Biochemist: A tryptophan sits among the aromatic side chains of this site on peptidylprolyl isomerase. What does a nanobody need to bind there?

The target is: MGVHVETIAPGDGRTFPKRGQTCVVHYTGMLEDGKKFDSSRDRNKPFKFVMGKQEVIRGWEEGVAQMSVGQRAKMTISPDYAYGSTGHPGIIPPNATLIFDVELMKLE

The starting nanobody is: QVQLQESGGGLVQPGGSLRLSCAASGSVEEILGMGWYRQPPGKQREWVATILNNGRTLYADSVKGRFAISRDNAKNTVYLQMNDLKPEDTAVYYCNAFPAVSSSWGQGTQVTVSS

In silico complex, binder last:
């Protein structure tokens, strides 16, 4: 199914990431049962990635591209847009649906 | 971003040993775990071993008892000690760091186990 984006808080509605721009986000990643596996908020340091460079899983590239600056959203990502049947042993089980609470703070 | 550099591959006879190294640099505080994967000739990449930040290690069944993963936190380096090597261990070995999603991979180091 890919990625489903549910708005938690709206953004500006006009400034969306473009290929080549650096997205600055805060996120919390959870398994489908709510178990947290990672959070940039726990590190008190925003995470940065360049849109369109395949630096992140496909669900993030497609999901964050739908977000405008300032938006906070819940992204639900199917396994084929995340870590698939391989997962990341010890952290992400095989065939895991992932849930991310993502806030797009700015573009650089 | 986390940059990863593998080293230590080479040609070895069956029953021999090698130690692979993977040095991490960049945003290393974001790493929750590091691992090794391998891609045998003509096959898909497969998981080998993982070491988590809390020191927990996990191994694929095919390498348990022969391979040992370890970490030097001061150097941000992960090692894979490979003992009792077999021809089926021949592969390009890749280091991976989580959570920089699957895009944080090294360039790979070739391991060849041959008579």
């Amino acid at each position: 199914m890919g990625v489903h984006v549910e708005t938690i808080a709206p953004g500006d509605g006009r400034t969306f990431p473009k290929r080549g721009q650096t997205c600055v986000v805060h996120y919390t990643g959870m398994l489908e049962d709510g178990k947290k596996f990672d959070s940039s908020r726990d590190r008190n340091k925003p995470f940065k990635f360049v849109m369109g460079k395949q630096e992140v899983i496909r669900g993030w590239e497609e999901g964050v591209a739908q977000m405008s600056v300032g938006q906070r959203a819940k992204m639900t990502i199917s396994p084929d847009y995340a870590y698939g049947s391989t997962g990341h042993p010890g952290i992400i089980p095989p065939n895991a649906t992932l849930i991310f609470d993502v806030e797009l703070m700015k573009l650089e | 971003q986390v940059q990863l550099q593998e080293s230590g591959g080479g040609l070895v006879q069956p029953g021999g040993s090698l130690r692979l190294s993977c040095a991490a640099s960049g945003s290393v505080e974001e790493i929750l775990g590091m691992g090794w994967y391998r891609q045998p000739p003509g096959k898909q990449r497969e998981w080998v071993a993982t070491i988590l930040n809390n020191g927990r290690t996990l191994y694929a069944d095919s390498v348990k008892g022969r391979f040992a993963i370890s970490r030097d936190n001061a150097k941000n380096t992960v090692y894979l000690q490979m003992n009792d090597l077999k021809p089926e261990d021949t592969a390009v070995y890749y280091c991976n760091a989580f959570p920089a999603v699957s895009s944080s991979w090294g360039q790979g180091t070739q391991v060849t186990v041959s008579s």

Structural biologist: Bear in mind that every structure and outcome here is a model's prediction, not a measurement. Numbering runs sequentially along each chain, without an antibody scheme.

Biochemist: Take P99M, in the nanobody's CDR3. The proline only grazes target Y83.

Structural biologist: Predicted binding is far stronger, and this mutant becomes the running best. The M99 backbone hydrogen-bonds to Y83 and binder A100 settles against target Y27, though binder N96 loses its hydrogen bond to target H88. Removing proline's ring probably frees the loop to fit better.

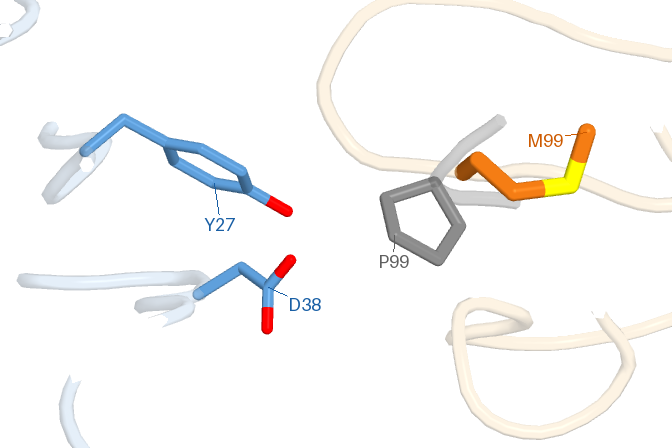
P99M near target Y27 and D38, with the old side chain gray, the new one orange and target residues blue. Dashes in these pictures mark polar contacts in a single prediction; a bond that most other predictions lack is treated as absent in the text.

Biochemist: What about T57I in CDR2, where the threonine has no lasting contact with the target?

Structural biologist: It ranks about the same and is not kept. Isoleucine finds no partner either, although binder Q1 gains a hydrogen bond to target E55.

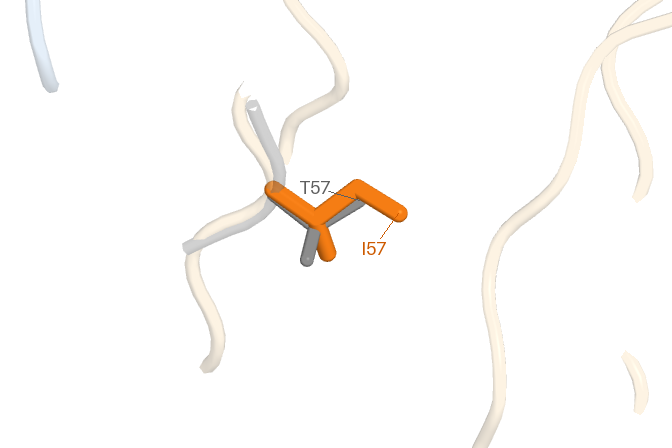
T57I, with no target residue close enough to draw.

Biochemist: In CDR3, V101 lies against target F47, V56, W60 and F100, and shares a backbone hydrogen bond with I57. What does V101K do?

Structural biologist: The modelled interaction gets weaker. Lysine keeps the backbone bond and trades target F100 for Y27, but burying a charge in this hydrophobic pocket is probably costly.

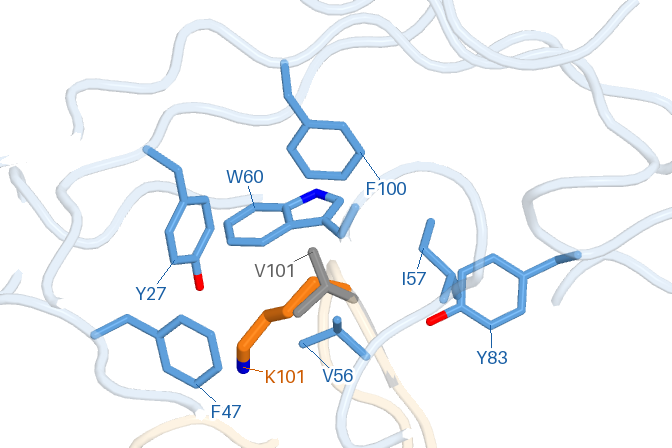
V101K among target F47, V56, W60 and F100.

Biochemist: And E29D/V101T? That changes the same valine, plus a CDR1 glutamate salt-bridged to target K45.

Structural biologist: A predicted gain, so both substitutions carry forward. D29 keeps the bridge, while T101 touches target Y27, F47, V56 and W60 and retains the I57 bond. Binder L58 meets target P89, and binder N96 regains target H88. Threonine may fit because it is uncharged and valine-sized, but neither substitution can be credited alone.

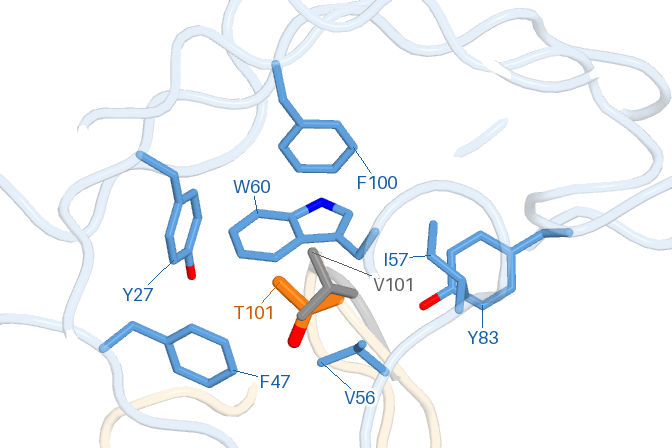
V101T among target Y27, F47, V56 and W60.

Biochemist: Suppose T101F puts a ring where threonine meets those aromatic residues.

Structural biologist: That ranks worse. Phenylalanine reaches the same partners, and the bond from binder N96 to target H88 disappears. Its bulk may nudge the loop out of place.

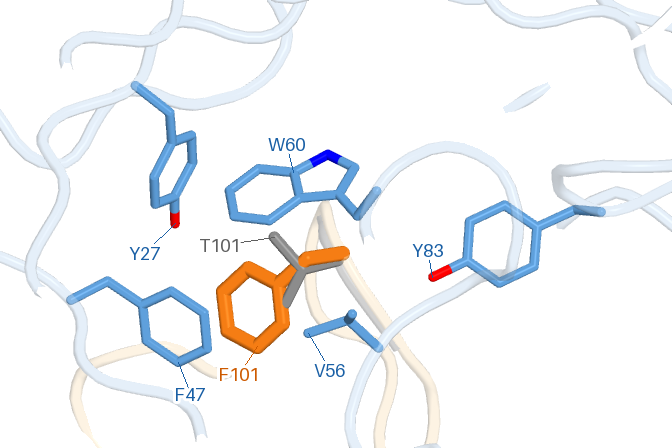
T101F among target Y27, F47, V56 and W60.

Biochemist: In CDR2, L58 now rests on target P89. How does L58S fare?

Structural biologist: It is expected to be a weaker binder. Serine makes no stable contact, presumably being too short and polar to cover the proline ring.

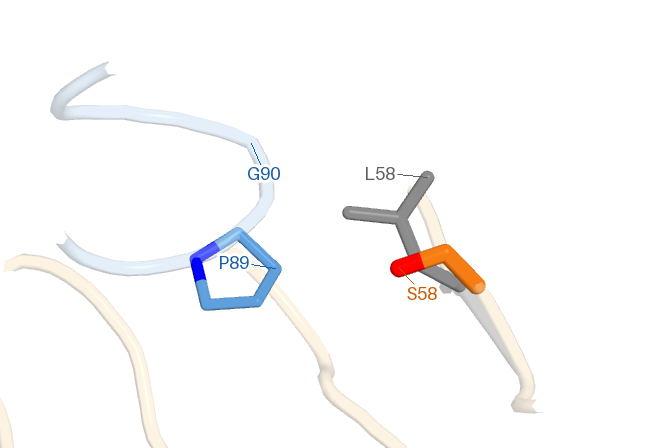
L58S beside target P89 and G90.

Biochemist: What of L32M/A100Y? L32 in CDR1 touches target D38 and I91, and A100 in CDR3 touches target Y27, F37 and D38.

Structural biologist: A large predicted loss. M32 only brushes target D38 and R43, while Y100 gives up target Y27 and reaches I91 and I92. Other contacts shift, with binder T101 losing target V56. Tyrosine may crowd the site, though the two substitutions' effects cannot be separated.

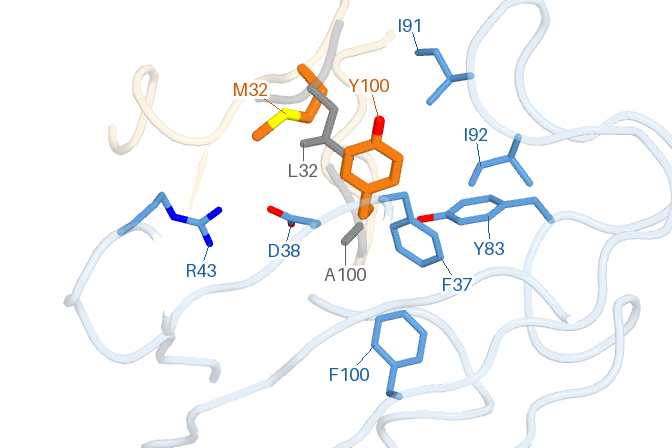
L32M/A100Y with target F37, D38, R43, I91 and I92.

Biochemist: G33 in CDR1 hardly reaches target I91. What happens with G33S?

Structural biologist: It ranks better and becomes the running best. Serine hydrogen-bonds to target H88, while binder N96 lets go of that histidine and binder L52 leaves target G90. The small hydroxyl may be a better-placed partner for H88.

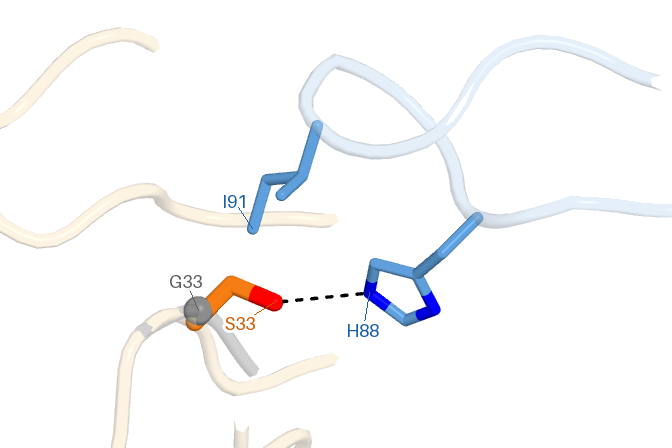
G33S beside target H88 and I91.

Biochemist: Back to the binder leucine on target P89: what about L58A?

Structural biologist: Predicted binding is weaker. Alanine loses the contact just as serine does, which suggests that reach matters more than polarity here.

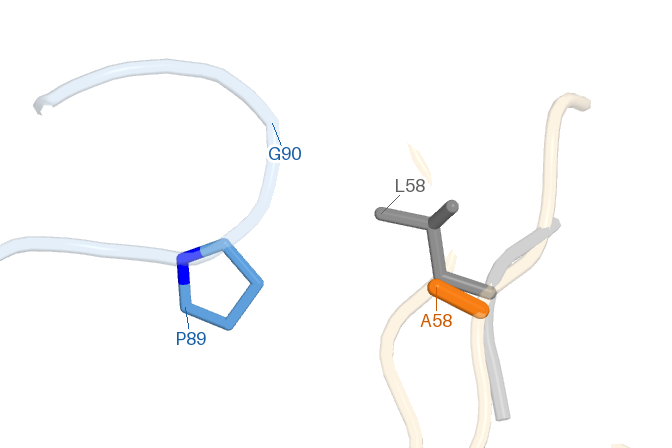
L58A beside target P89 and G90.

Biochemist: And L52R, where the CDR2 leucine leans on target I91?

Structural biologist: This mutant ranks worse. Arginine hydrogen-bonds to the backbone of target G90 but abandons I91. That bond probably cannot repay the lost hydrophobic contact.

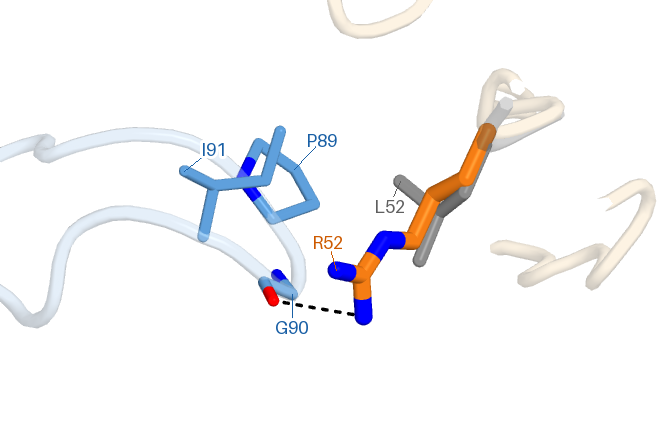
L52R near target P89, G90 and I91.

Biochemist: E30 in CDR1 lies against target F47. Does E30D matter?

Structural biologist: The modelled interaction is essentially unchanged, so glutamate stays. Aspartate keeps F47 and adds a salt bridge to target R43, and binder A100 reaches target F100. The contacts don't explain why these additions bring no benefit.

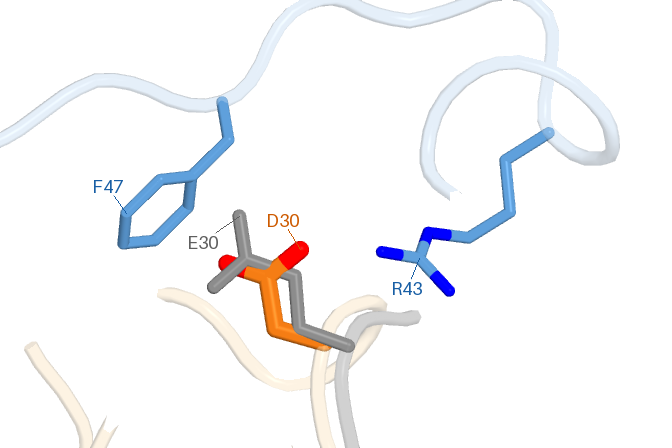
E30D beside target R43 and F47.

Biochemist: What if T101G removes the side chain sitting among target Y27, F47, V56 and W60?

Structural biologist: It is expected to be a far weaker binder. Glycine makes backbone hydrogen bonds to target I57 and Y83, but all that packing vanishes. An empty pocket and a floppier loop are the likely costs.

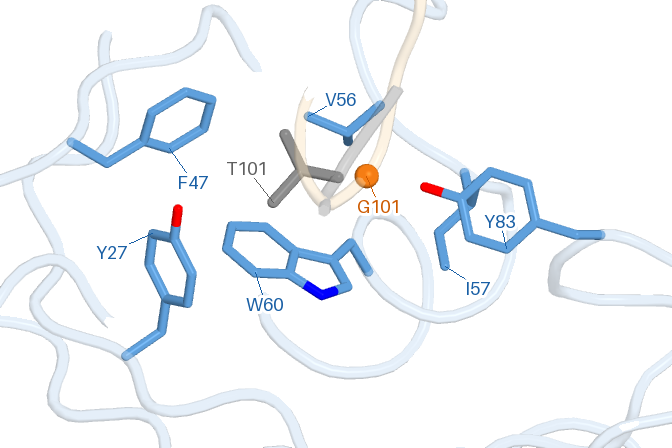
T101G among target Y27, F47, V56, I57 and W60.

Biochemist: Binder A100 nestles against target Y27, F37 and D38, its backbone bonded to Y83. How about A100P?

Structural biologist: It ranks far worse. Proline loses Y27 while keeping the rest, and binder L32 gains target I91. Such modest changes suggest that the real cost is the ring's constraint on the backbone.

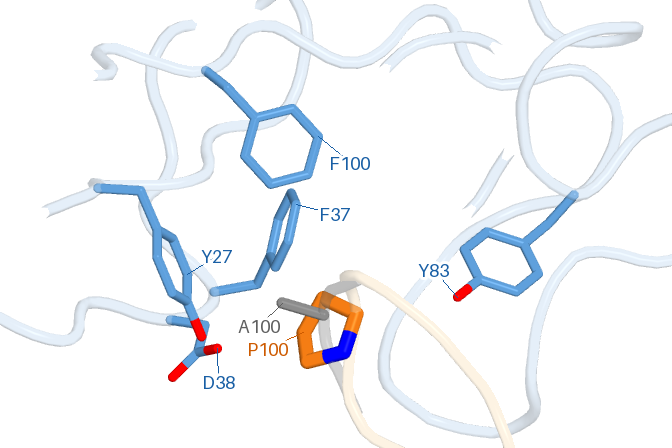
A100P with target Y27, F37, D38 and Y83.

Biochemist: F98 in CDR3 contacts target Y83, H88, I91 and I92. What does F98Y bring?

Structural biologist: Predicted binding is much weaker. Tyrosine keeps Y83 and H88, meets target P89 and hydrogen-bonds to the G87 backbone, but leaves both isoleucines. Accommodating the hydroxyl seems to displace the ring.

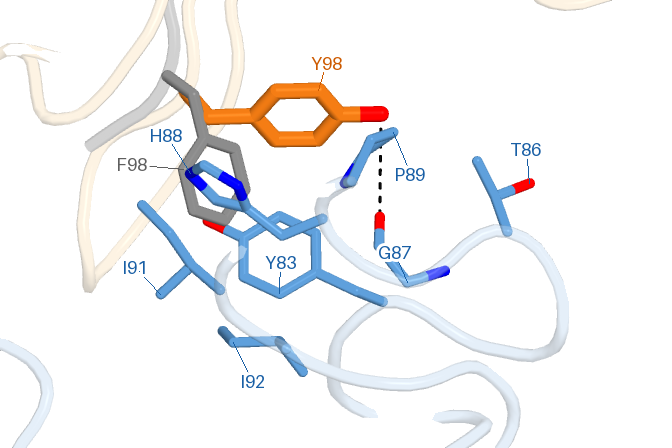
F98Y with target Y83, G87, H88, P89, I91 and I92.

Biochemist: And E30Q, neutralizing the glutamate that rests on target F47?

Structural biologist: The ranking holds level, and it is not adopted. Glutamine lies on F47 too, so the charge appears dispensable.

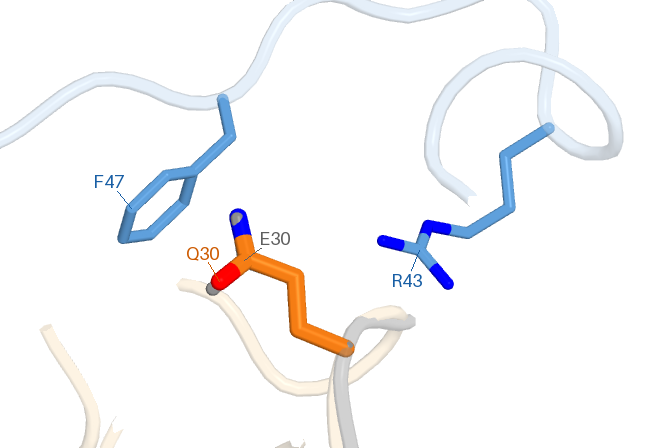
E30Q beside target R43 and F47.

Biochemist: What about T101A, trimming the threonine that touches target Y27, F47, V56 and W60?

Structural biologist: Predicted binding is about the same, and threonine stays. Alanine keeps V56, W60 and the backbone bond to target I57. Given the glycine result, a single methyl may suffice to seat the loop.

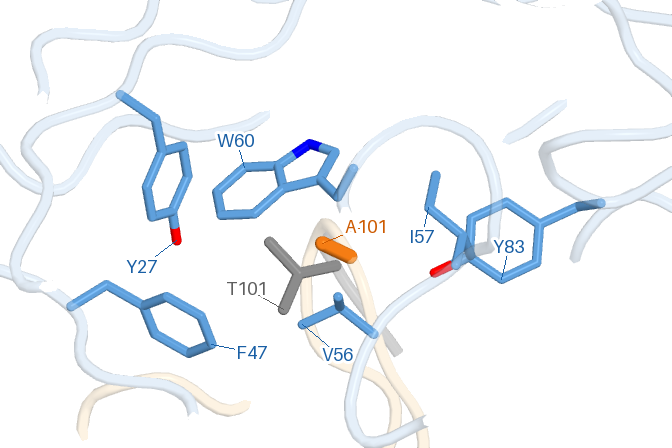
T101A among target Y27, F47, V56, I57 and W60.

Biochemist: S102 in CDR3 hydrogen-bonds to target Y83 through its backbone. What comes of S102H?

Structural biologist: Neither a predicted gain nor a loss, so the running best stands. Histidine keeps that bond, touches target E55 and V56, and bonds to the E55 backbone. The cost of shedding water may offset these additions.

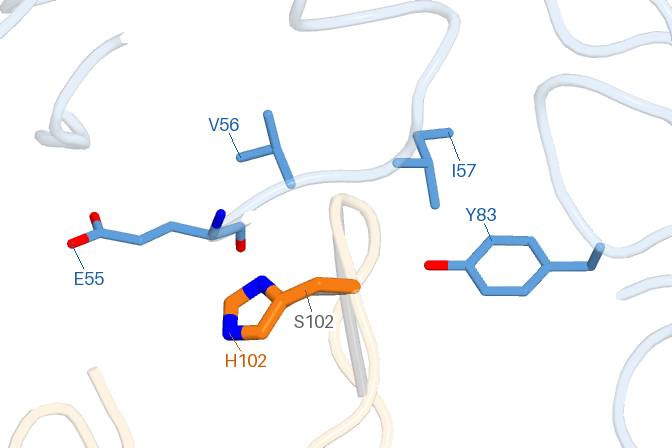
S102H near target E55, V56 and Y83.

Biochemist: How does A100T do, at the alanine against target Y27, F37 and D38?

Structural biologist: The modelled interaction weakens. Threonine adds contact with target F100 and a hydrogen bond to D38, but binder T101 loses target Y27. A branched side chain here probably jostles its neighbor.

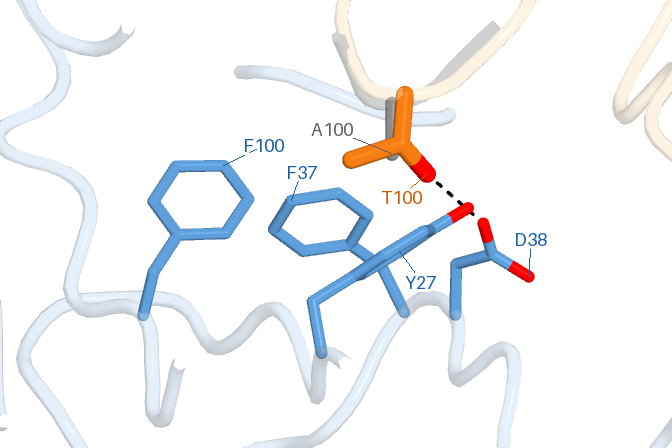
A100T with target Y27, F37, D38 and F100.

Biochemist: And F98S, replacing the ring that lies against target Y83, H88, I91 and I92?

Structural biologist: It is expected to be a stronger binder and is kept. Serine touches H88 and hydrogen-bonds to it, and the binder's M99 backbone bonds to it too. Binder L32 and Y37 gain target I91 and T86 respectively, while binder S33 loses H88 and L58 loses P89. A small polar residue may let CDR3 settle closer to the histidine.

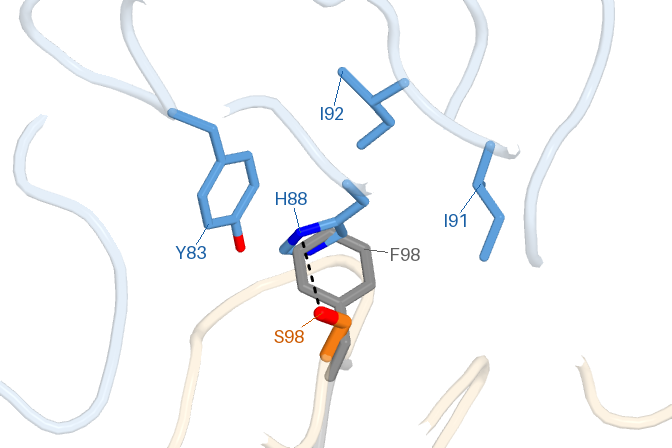
F98S with target Y83, H88, I91 and I92.

Biochemist: Which design comes out best overall?

Structural biologist: The one carrying E29D/G33S/F98S/P99M/V101T. It ranks far better than the start, and its interface is predicted with confidence.

Its sequence is: QVQLQESGGGLVQPGGSLRLSCAASGSVDEILSMGWYRQPPGKQREWVATILNNGRTLYADSVKGRFAISRDNAKNTVYLQMNDLKPEDTAVYYCNASMATSSSWGQGTQVTVSS

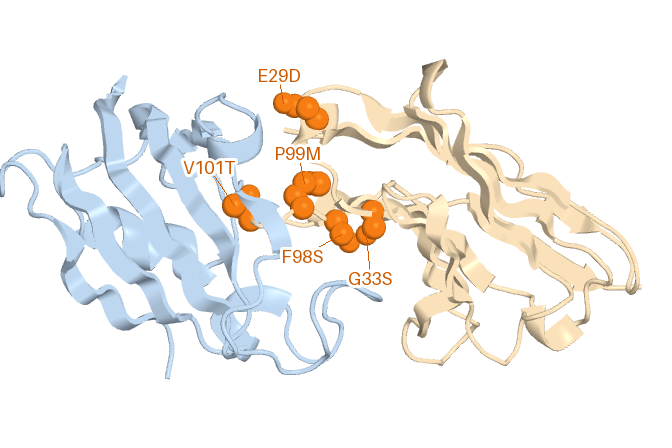
The final complex, with the target pale blue, the binder pale orange and side chains that differ from the start as orange spheres.

Biochemist: So what does this target want from a binder?

Structural biologist: The predictions favor an interface carried by CDR3 positions 98 to 102, whose backbone hydrogen-bonds to target I57, Y83 and H88. They prefer serine to an aromatic ring at 98, methionine to proline at 99, and alanine at 100. At 101, a small uncharged side chain such as threonine or alanine suits the pocket at target W60.

Around that core, the favored design has an acid at 29 facing target K45, serine at 33, and leucines at 32 and 52 against target I91. Leucine also outranks shorter residues at 58, although its contact is absent from the final model. Binder positions 30, 57 and 102 tolerate the substitutions tried.

The predictions argue against proline or extra bulk at 100, against glycine, lysine or phenylalanine at 101, and against tyrosine at 98 or arginine at 52. They also suggest that an added hydrogen bond is a poor bargain when it disturbs a good fit nearby.